Q: The target is a hypervirulence associated TUDOR domain-containing protein from Mycobacteriaceae, and the binder is a nanobody.

Target sequence: MGYRKGDIVTARRRIEGIDVPVVPAGATGTVTTTTLFGSPKRVHFEVSDGWGEKSFQVRVRRGDVEAPGAR

Starting nanobody: QVQLVESGGGMVQPGGSLRLSCAASGFTFSDYVASWVRRAPGKGPEWVSTIYRRDGDTNYADSVKGRFTISRDNAKNTLYLQMNSLKPEDTALYYCAAYRSYDPTVHWGQGTQVTVSS

A model of the two together, with the target as the first chain:
Amino acid sequence: MGYRKGDIVTARRRIEGIDVPVVPAGATGTVTTTTLFGSPKRVHFEVSDGWGEKSFQVRVRRGDVEAPGAR
Amino acid sequence: QVQLVESGGGMVQPGGSLRLSCAASGFTFSDYVASWVRRAPGKGPEWVSTIYRRDGDTNYADSVKGRFTISRDNAKNTLYLQMNSLKPEDTALYYCAAYRSYDPTVHWGQGTQVTVSS
């Protein structure tokens, strides 16, 4: 039902944050923190931009991510 | 074609150690983020640890922090989990999983059993 630290998720939509690269829809990442109610709060992504591969965490909102498949 | 195969499980007494391996084939493992996830009898899946592509970037569940060490050897396409100070509550089927940034597909192994028991 809810999300847990370590869950693998896919961005449903473009995600933006302060001082981090844009996460495109379809990017896959790992949940690093959740709210008390089990919604994802921060997700770790690795994405390429015009300056290289970037590895970072970004704050997400409910609905920004979804499970990529079974398990 | 794409395959993840876990090994190294077995029976061990409390306080013992085991080293799990996950051999990847059919893809360039170094492009992937990799995780260990475990499933104890009668319980749902529990995330254990993740190793990212960037140098030494790892994360652990609180229940294993300080006892387990995740590592990878990209030249051998292999993921490892060194498990020390094992407890009965670590008894579970241990799976490896791998994903890459722009692909929603998550690859899973079939699991290797770890049993910690007197």

How does this design sit?

A: All structures and outcomes here are computed rather than measured, so real binding may differ. Numbering runs sequentially along each chain, not by an antibody scheme, and residues are the binder's unless marked as the target's.

CDR3 lies across the target's strands. Y99 rests on target I8, T28 and G29 and hydrogen-bonds to target T30, S101 pairs backbones with target T28, and Y102 reaches target P24, V47 and S48. In CDR2, Y52 covers target T30 and H44, while R53 forms a salt bridge with target E53. Framework residues P45, W47 and W108 meet the target near its chain ends.

Q: First round: tighter or looser binding after Y99→E + S101→G + P104→N?

A: Much looser, in the prediction. The variant has no reliable placement, so its contacts are unknown. Glutamate puts a charge where a ring covered target I8, glycine removes a hydroxyl, and asparagine replaces a rigid proline against target T10. Any of these could contribute.

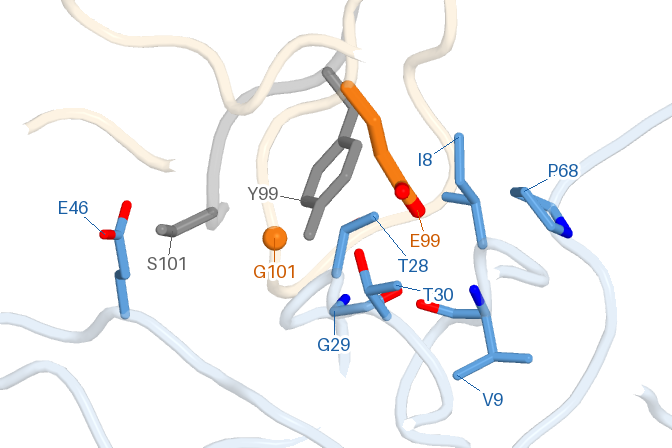
Y99→E + S101→G is overlaid on the earlier pose near target I8, T28, T30 and E46, with old side chains gray, new ones orange and target residues blue. Dashes in these pictures mark polar contacts in a single prediction; the description keeps to bonds found in a majority of the models.

Q: So if I introduce Y52→F + R54→V + P104→Q, does binding go down?

A: No, predicted binding goes up, and this becomes the incumbent, the design that later mutations build on. F52 keeps target T30 and H44 and adds target E46. Where R54 leaned only on target S55, V54 also meets target E46 and E53, hydrogen-bonding through its backbone to the former, although R53 loses its packing there. Q104 retains target T10 and adds a hydrogen bond to the backbone of target G26. Both loops appear to fit more closely, but no single mutation can take the credit.

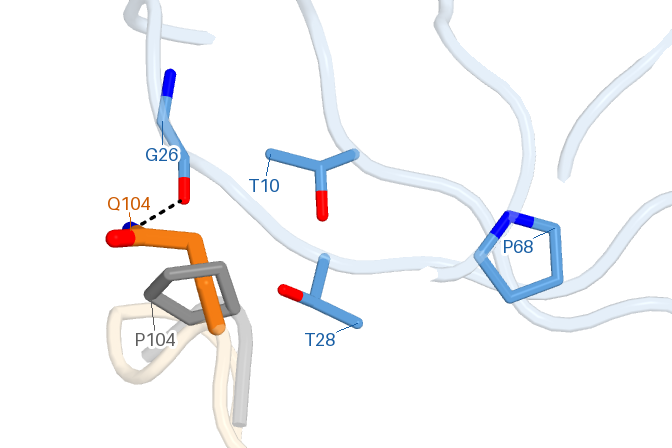
P104→Q is shown beside target T10, G26, T28 and P68.

Q: What does F52→Y + V54→R + Y102→T do to binding strength?

A: Predicted strength falls sharply, and no dependable pose emerges. Two mutations restore starting residues that previously allowed docking, which casts suspicion on Y102→T. Threonine is probably too short to span target P24, V47 and S48.

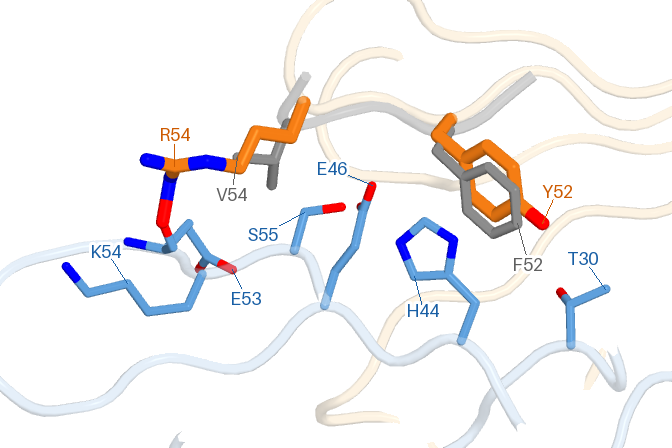
F52→Y + V54→R appears with target T30, H44, E46, E53 and S55.

Q: I'm tempted to drop F52→I + D57→W + Y102→F. Would I miss a better binder?

A: No, drop it; modelled binding declines steeply, with the docking unresolved. Isoleucine removes the ring over target T30 and H44, and tryptophan adds bulk nearby. Phenylalanine lacks the hydroxyl that bonds Y102 to the backbone of target S48. Their effects cannot be separated.

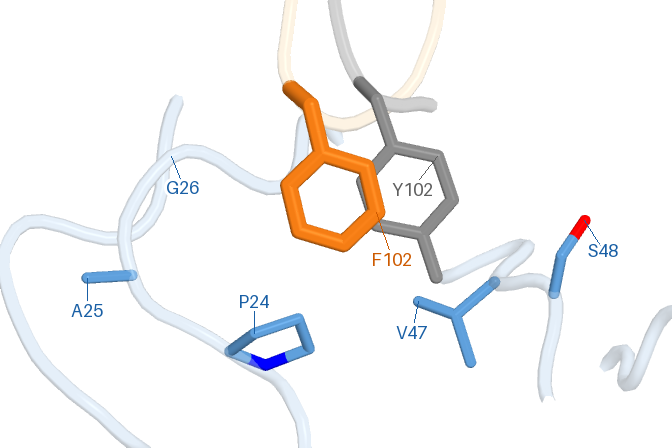
Y102→F is shown among target P24, V47 and S48.

Q: Tighter or looser after V33→N + R53→N + Y102→M?

A: Far looser, as computed. N33, like valine, only grazes target E46. N53 keeps its backbone hydrogen bond but loses the salt bridges to target E46 and E53, and M102 holds none of tyrosine's contacts. Hydrogen bonds appear elsewhere, but Y99 and Q104 also lose some. Both the missing charge and the missing ring plausibly matter.

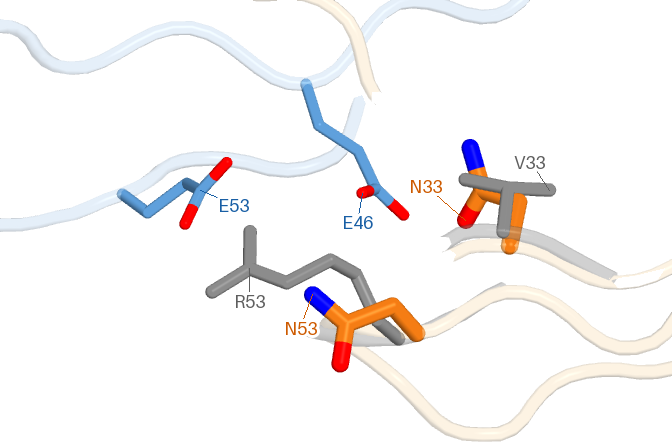
R53→N + V33→N appears with target E46 and E53.

Q: If I introduce Y99→T alone, does binding go down?

A: Yes, it is predicted to drop heavily, leaving no trustworthy pose. Tyrosine lies across target I8, T28 and G29 while bonding to both backbone and side chain of target T30. Threonine also has a hydroxyl, so this isolated change suggests the site needs the ring's surface and reach.

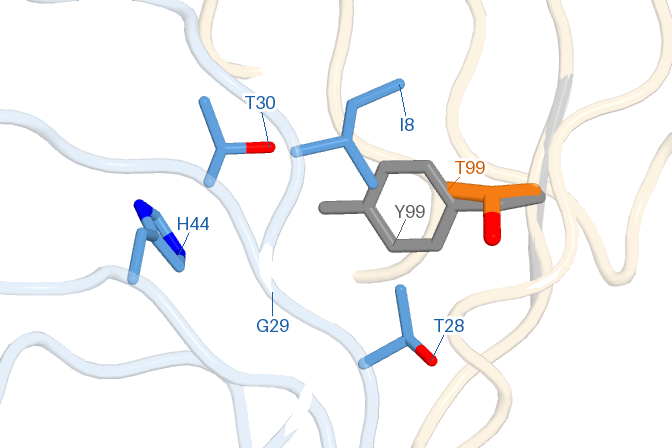
Y99→T is overlaid on the earlier pose beside target I8, T28, G29 and T30.

Q: What is the impact of D103→S on binding strength?

A: Computed strength increases, and S103 joins the incumbent. Both residues make the same backbone hydrogen bond to target T28, so the contacts don't explain the gain. A small neutral side chain may simply be easier to accommodate than a charged one.

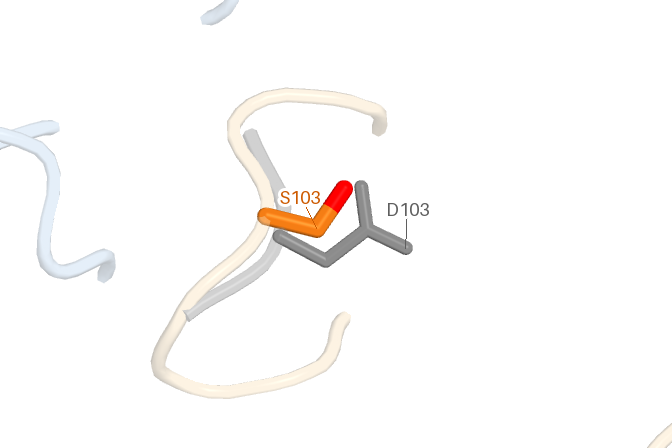
D103→S is shown with no target residue close enough to be drawn.

Q: Would dropping F52→H + Y99→Q + Q104→F mean missing a better binder?

A: No, expected binding is much weaker, and the placement is uncertain. Glutamine removes the Y99 ring, whose replacement was already costly alone. Histidine makes the contact with target T30 and H44 more polar, and phenylalanine cannot supply Q104's side-chain hydrogen bond to target G26.

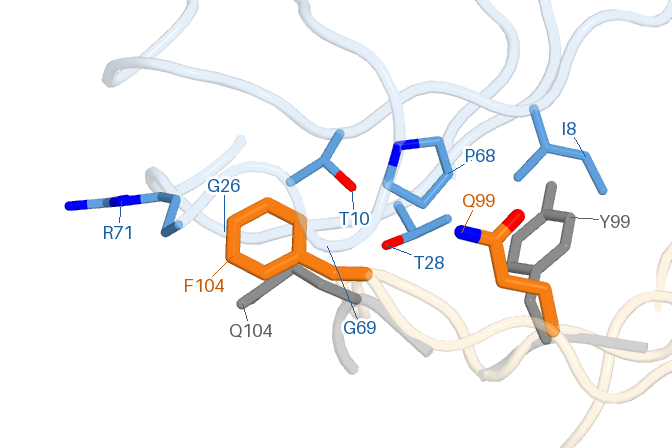
Y99→Q + Q104→F is overlaid on the earlier pose near target I8, T10, G26 and T28.

Q: Tighter or looser with T50→L + F52→Y + R53→T?

A: Much looser by prediction, with no clear docking. Leucine enlarges a residue that only brushed target T30, tyrosine restores a hydroxyl, and threonine removes the charge facing target E46 and E53. Losing those salt bridges is a plausible cause, though not an isolated one.

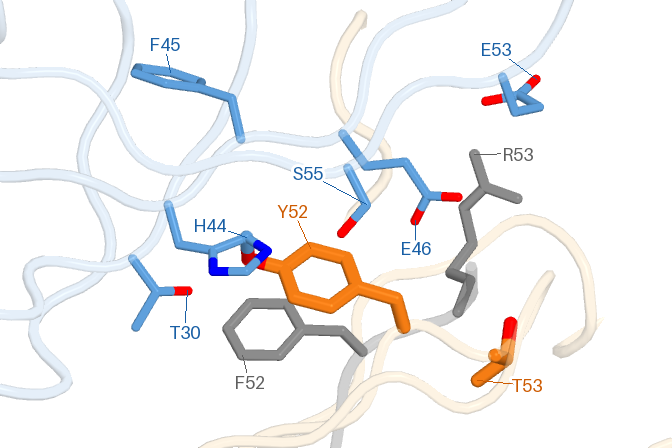
F52→Y + R53→T appears beside target T30, H44, E46 and E53.

Q: So if I introduce V54→R + Y99→R + Q104→P, does binding go down?

A: Yes, modelled binding drops a long way, and the new contacts can't be read. Positions 54 and 104 revert to their starting residues. Arginine at 99 has length, but its flexible, charged chain probably substitutes poorly for a ring against target I8.

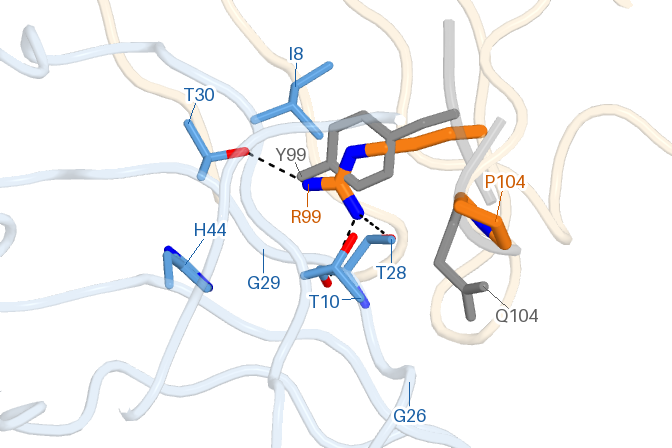
Y99→R + Q104→P is shown with target I8, T10, G26 and T30.

Q: Identify the impact of D57→I + Y102→T + S103→T.

A: Predicted binding decreases greatly, without a settled pose. D57 hardly reached target H44, and S103 bonded through its backbone, whereas Y102 used its side chain for both packing and hydrogen bonding. That makes Y102→T the likeliest culprit, though branching at 103 might also strain the loop.

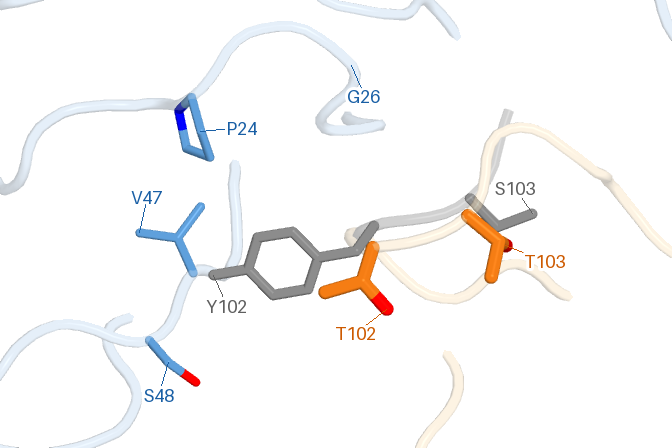
Y102→T + S103→T appears near target P24, G26, V47 and S48.

Q: I'm tempted to skip V33→K + Y102→H + V106→F. Would I lose a better binder?

A: No, computed binding is far poorer, and no convincing complex forms. Histidine shortens the reach toward target S48. Lysine adds a long, charged chain near target T30 and E46, and phenylalanine may crowd valine's place against target I8 and P68.

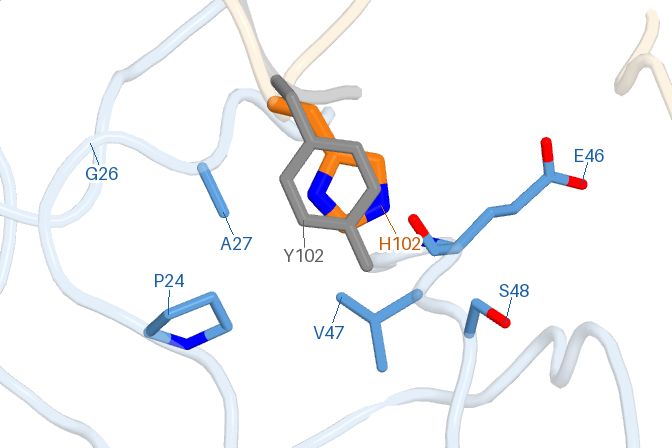
Y102→H is overlaid on the earlier pose among target P24, V47 and S48.

Q: Tighter or looser after V33→I + V54→T?

A: Far looser, the prediction says, with no reliable pose to show why. Threonine resembles valine in shape but brings a hydroxyl where V54 nestled against target E46, E53 and S55. Isoleucine adds a carbon at a marginal contact. Either small change might upset a close fit.

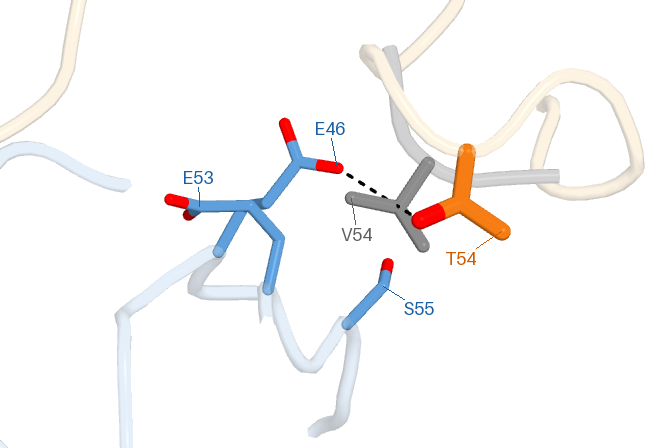
V54→T is shown against target E46, E53 and S55.

Q: If I introduce F52→Y + R53→P, does binding go down?

A: Yes, it is expected to fall steeply, and the docking is doubtful. Proline has neither arginine's charge nor a backbone NH, so it could disrupt the backbone bond to target E46 as well as the salt bridges. The starting design accommodated Y52, making proline the stronger suspect.

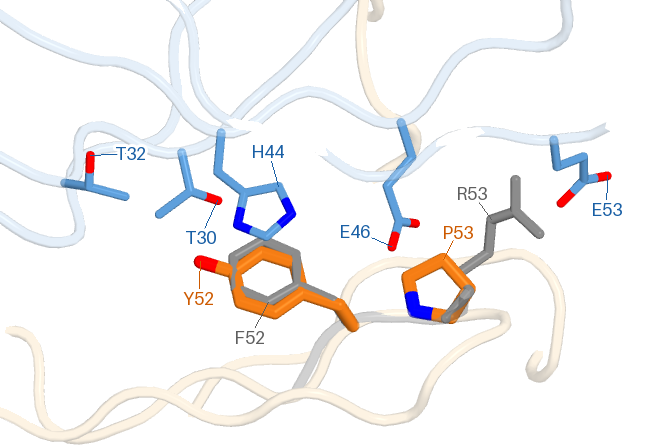
F52→Y + R53→P is overlaid on the earlier pose near target T30, H44, E46 and E53.

Q: How does S35→Y + S101→T + S103→R affect binding strength?

A: It decreases greatly in the model. Y35 settles against target I8, which serine only skimmed, but V106 loses that contact. T101 still hydrogen-bonds to target T28 and E46, yet the backbone pairing with target T28 disappears, as does position 103's backbone bond. Y102 leaves target V47 and S48 for target A27, suggesting that the added bulk displaces CDR3.

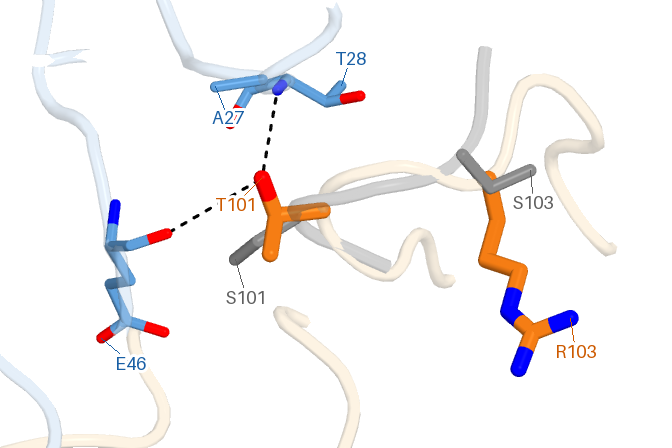
S101→T + S103→R appears beside target A27, T28 and E46.

Q: Would leaving out F52→Y + R53→H + Y102→F cost me a better binder?

A: No, predicted binding declines sharply, with no firm placement. Histidine is shorter than arginine and mostly neutral, so it probably serves target E46 and E53 poorly. Phenylalanine cannot make the bond to target S48, and the reversion at 52 may add to the cost.

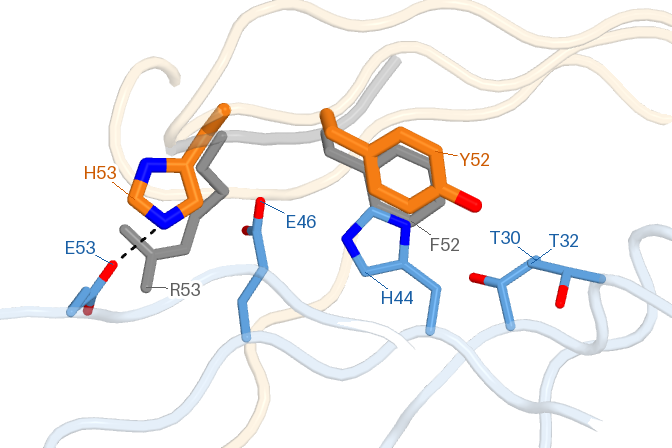
F52→Y + R53→H is shown with target T30, H44, E46 and E53.

Q: Tighter or looser after D57→S + N59→D?

A: Tighter, as modelled, and both mutations enter the incumbent. N59 scarcely reached target K5, whereas D59 forms a salt bridge with it, although Y60's backbone bond to that lysine is lost. S57 stays as peripheral to target H44 as aspartate was. The new charge pair is an appealing explanation, but this round doesn't separate the mutations.

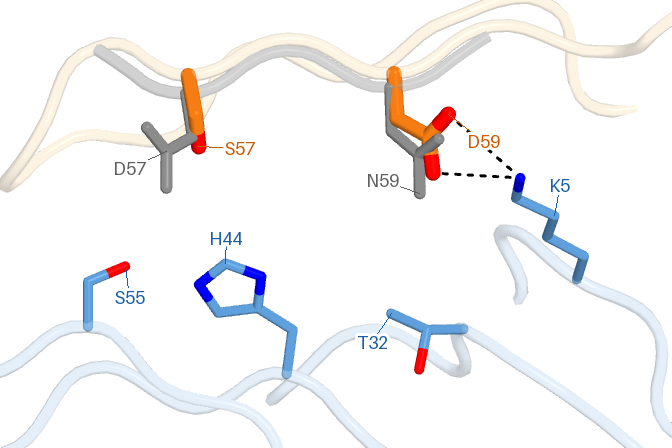
N59→D + D57→S appears with target K5, T32, H44 and S55.

Q: So if I introduce S101→N, does binding go down?

A: Yes, predicted binding drops. Asparagine bonds to the backbone of target T28 and E46 but loses serine's backbone-to-backbone pairing with target T28. Y102 shifts from target V47 and S48 toward target G26, A27 and T28, and Q104 leaves target T10. As with threonine here, a larger residue seems to push the loop out of position.

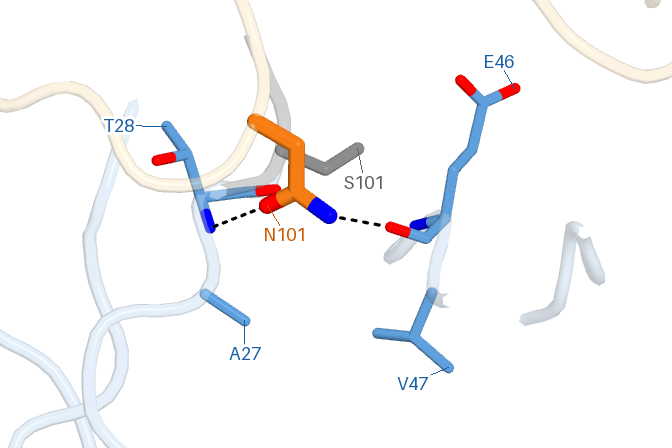
S101→N is shown beside target A27, T28, E46 and V47.

Q: Identify the impact of S35→T + A97→Y + Y102→H.

A: Computed binding decreases greatly. Y97 gains packing against target I8 and a bond to the backbone of target G6, while T35 makes no lasting contact. H102 gives up tyrosine's contacts and merely brushes target S48. Q104 loses its bonds to target G26 and G69, and V106 leaves target P68. The new contacts apparently cannot repay the losses along CDR3.

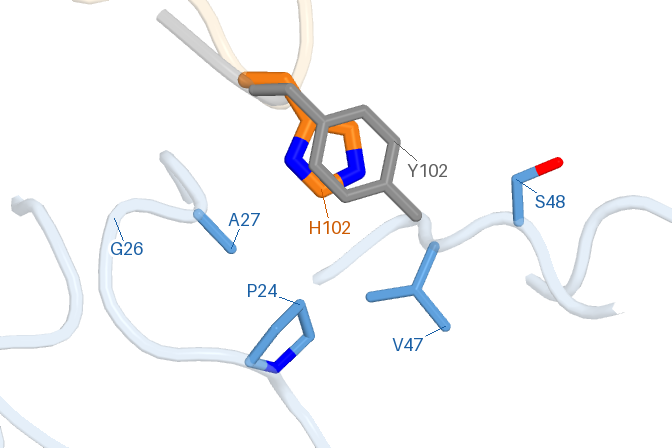
Y102→H appears among target P24, G26, V47 and S48.

Q: Which design comes out best overall?

A: The incumbent carrying Y52→F + R54→V + D57→S + N59→D + D103→S + P104→Q. It is predicted to bind far better than the start, with a confidently modelled interface.

Final sequence: QVQLVESGGGMVQPGGSLRLSCAASGFTFSDYVASWVRRAPGKGPEWVSTIFRVDGSTDYADSVKGRFTISRDNAKNTLYLQMNSLKPEDTALYYCAAYRSYSQTVHWGQGTQVTVSS

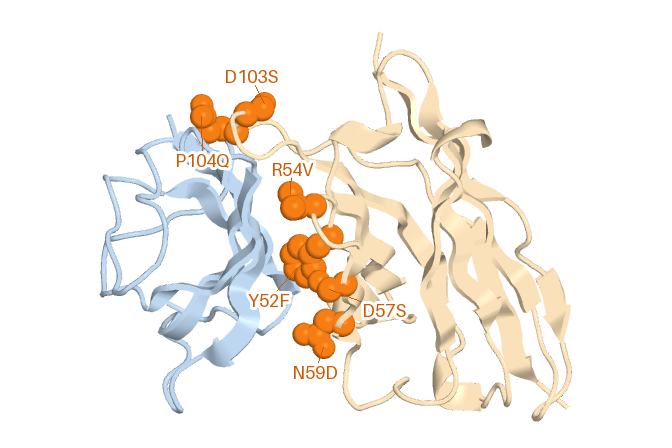
The whole final complex shows the target in pale blue and the binder in pale orange, with side chains that differ from the start as orange spheres.

Q: What does this target want from a binder?

A: In CDR3, the predictions favor tyrosine at 99, spanning target I8 and T30, and small serines at 101 and 103, whose backbones bond to target T28. Single mutations support those choices. Combined mutations suggest keeping tyrosine at 102, with its ring on target P24 and V47 and its hydroxyl at target S48, and glutamine at 104 to reach target G26.

In CDR2, also on combined evidence, they favor phenylalanine at 52, compact valine at 54 and complementary charges: R53 facing target E46 and E53, and D59, accompanied by S57, facing target K5.

They disfavor replacing either of those CDR3 tyrosines, removing the charge at 53 or enlarging 101. Added bulk near target I8 also looks risky, since the contacts it gains come in variants that lose established ones along CDR3.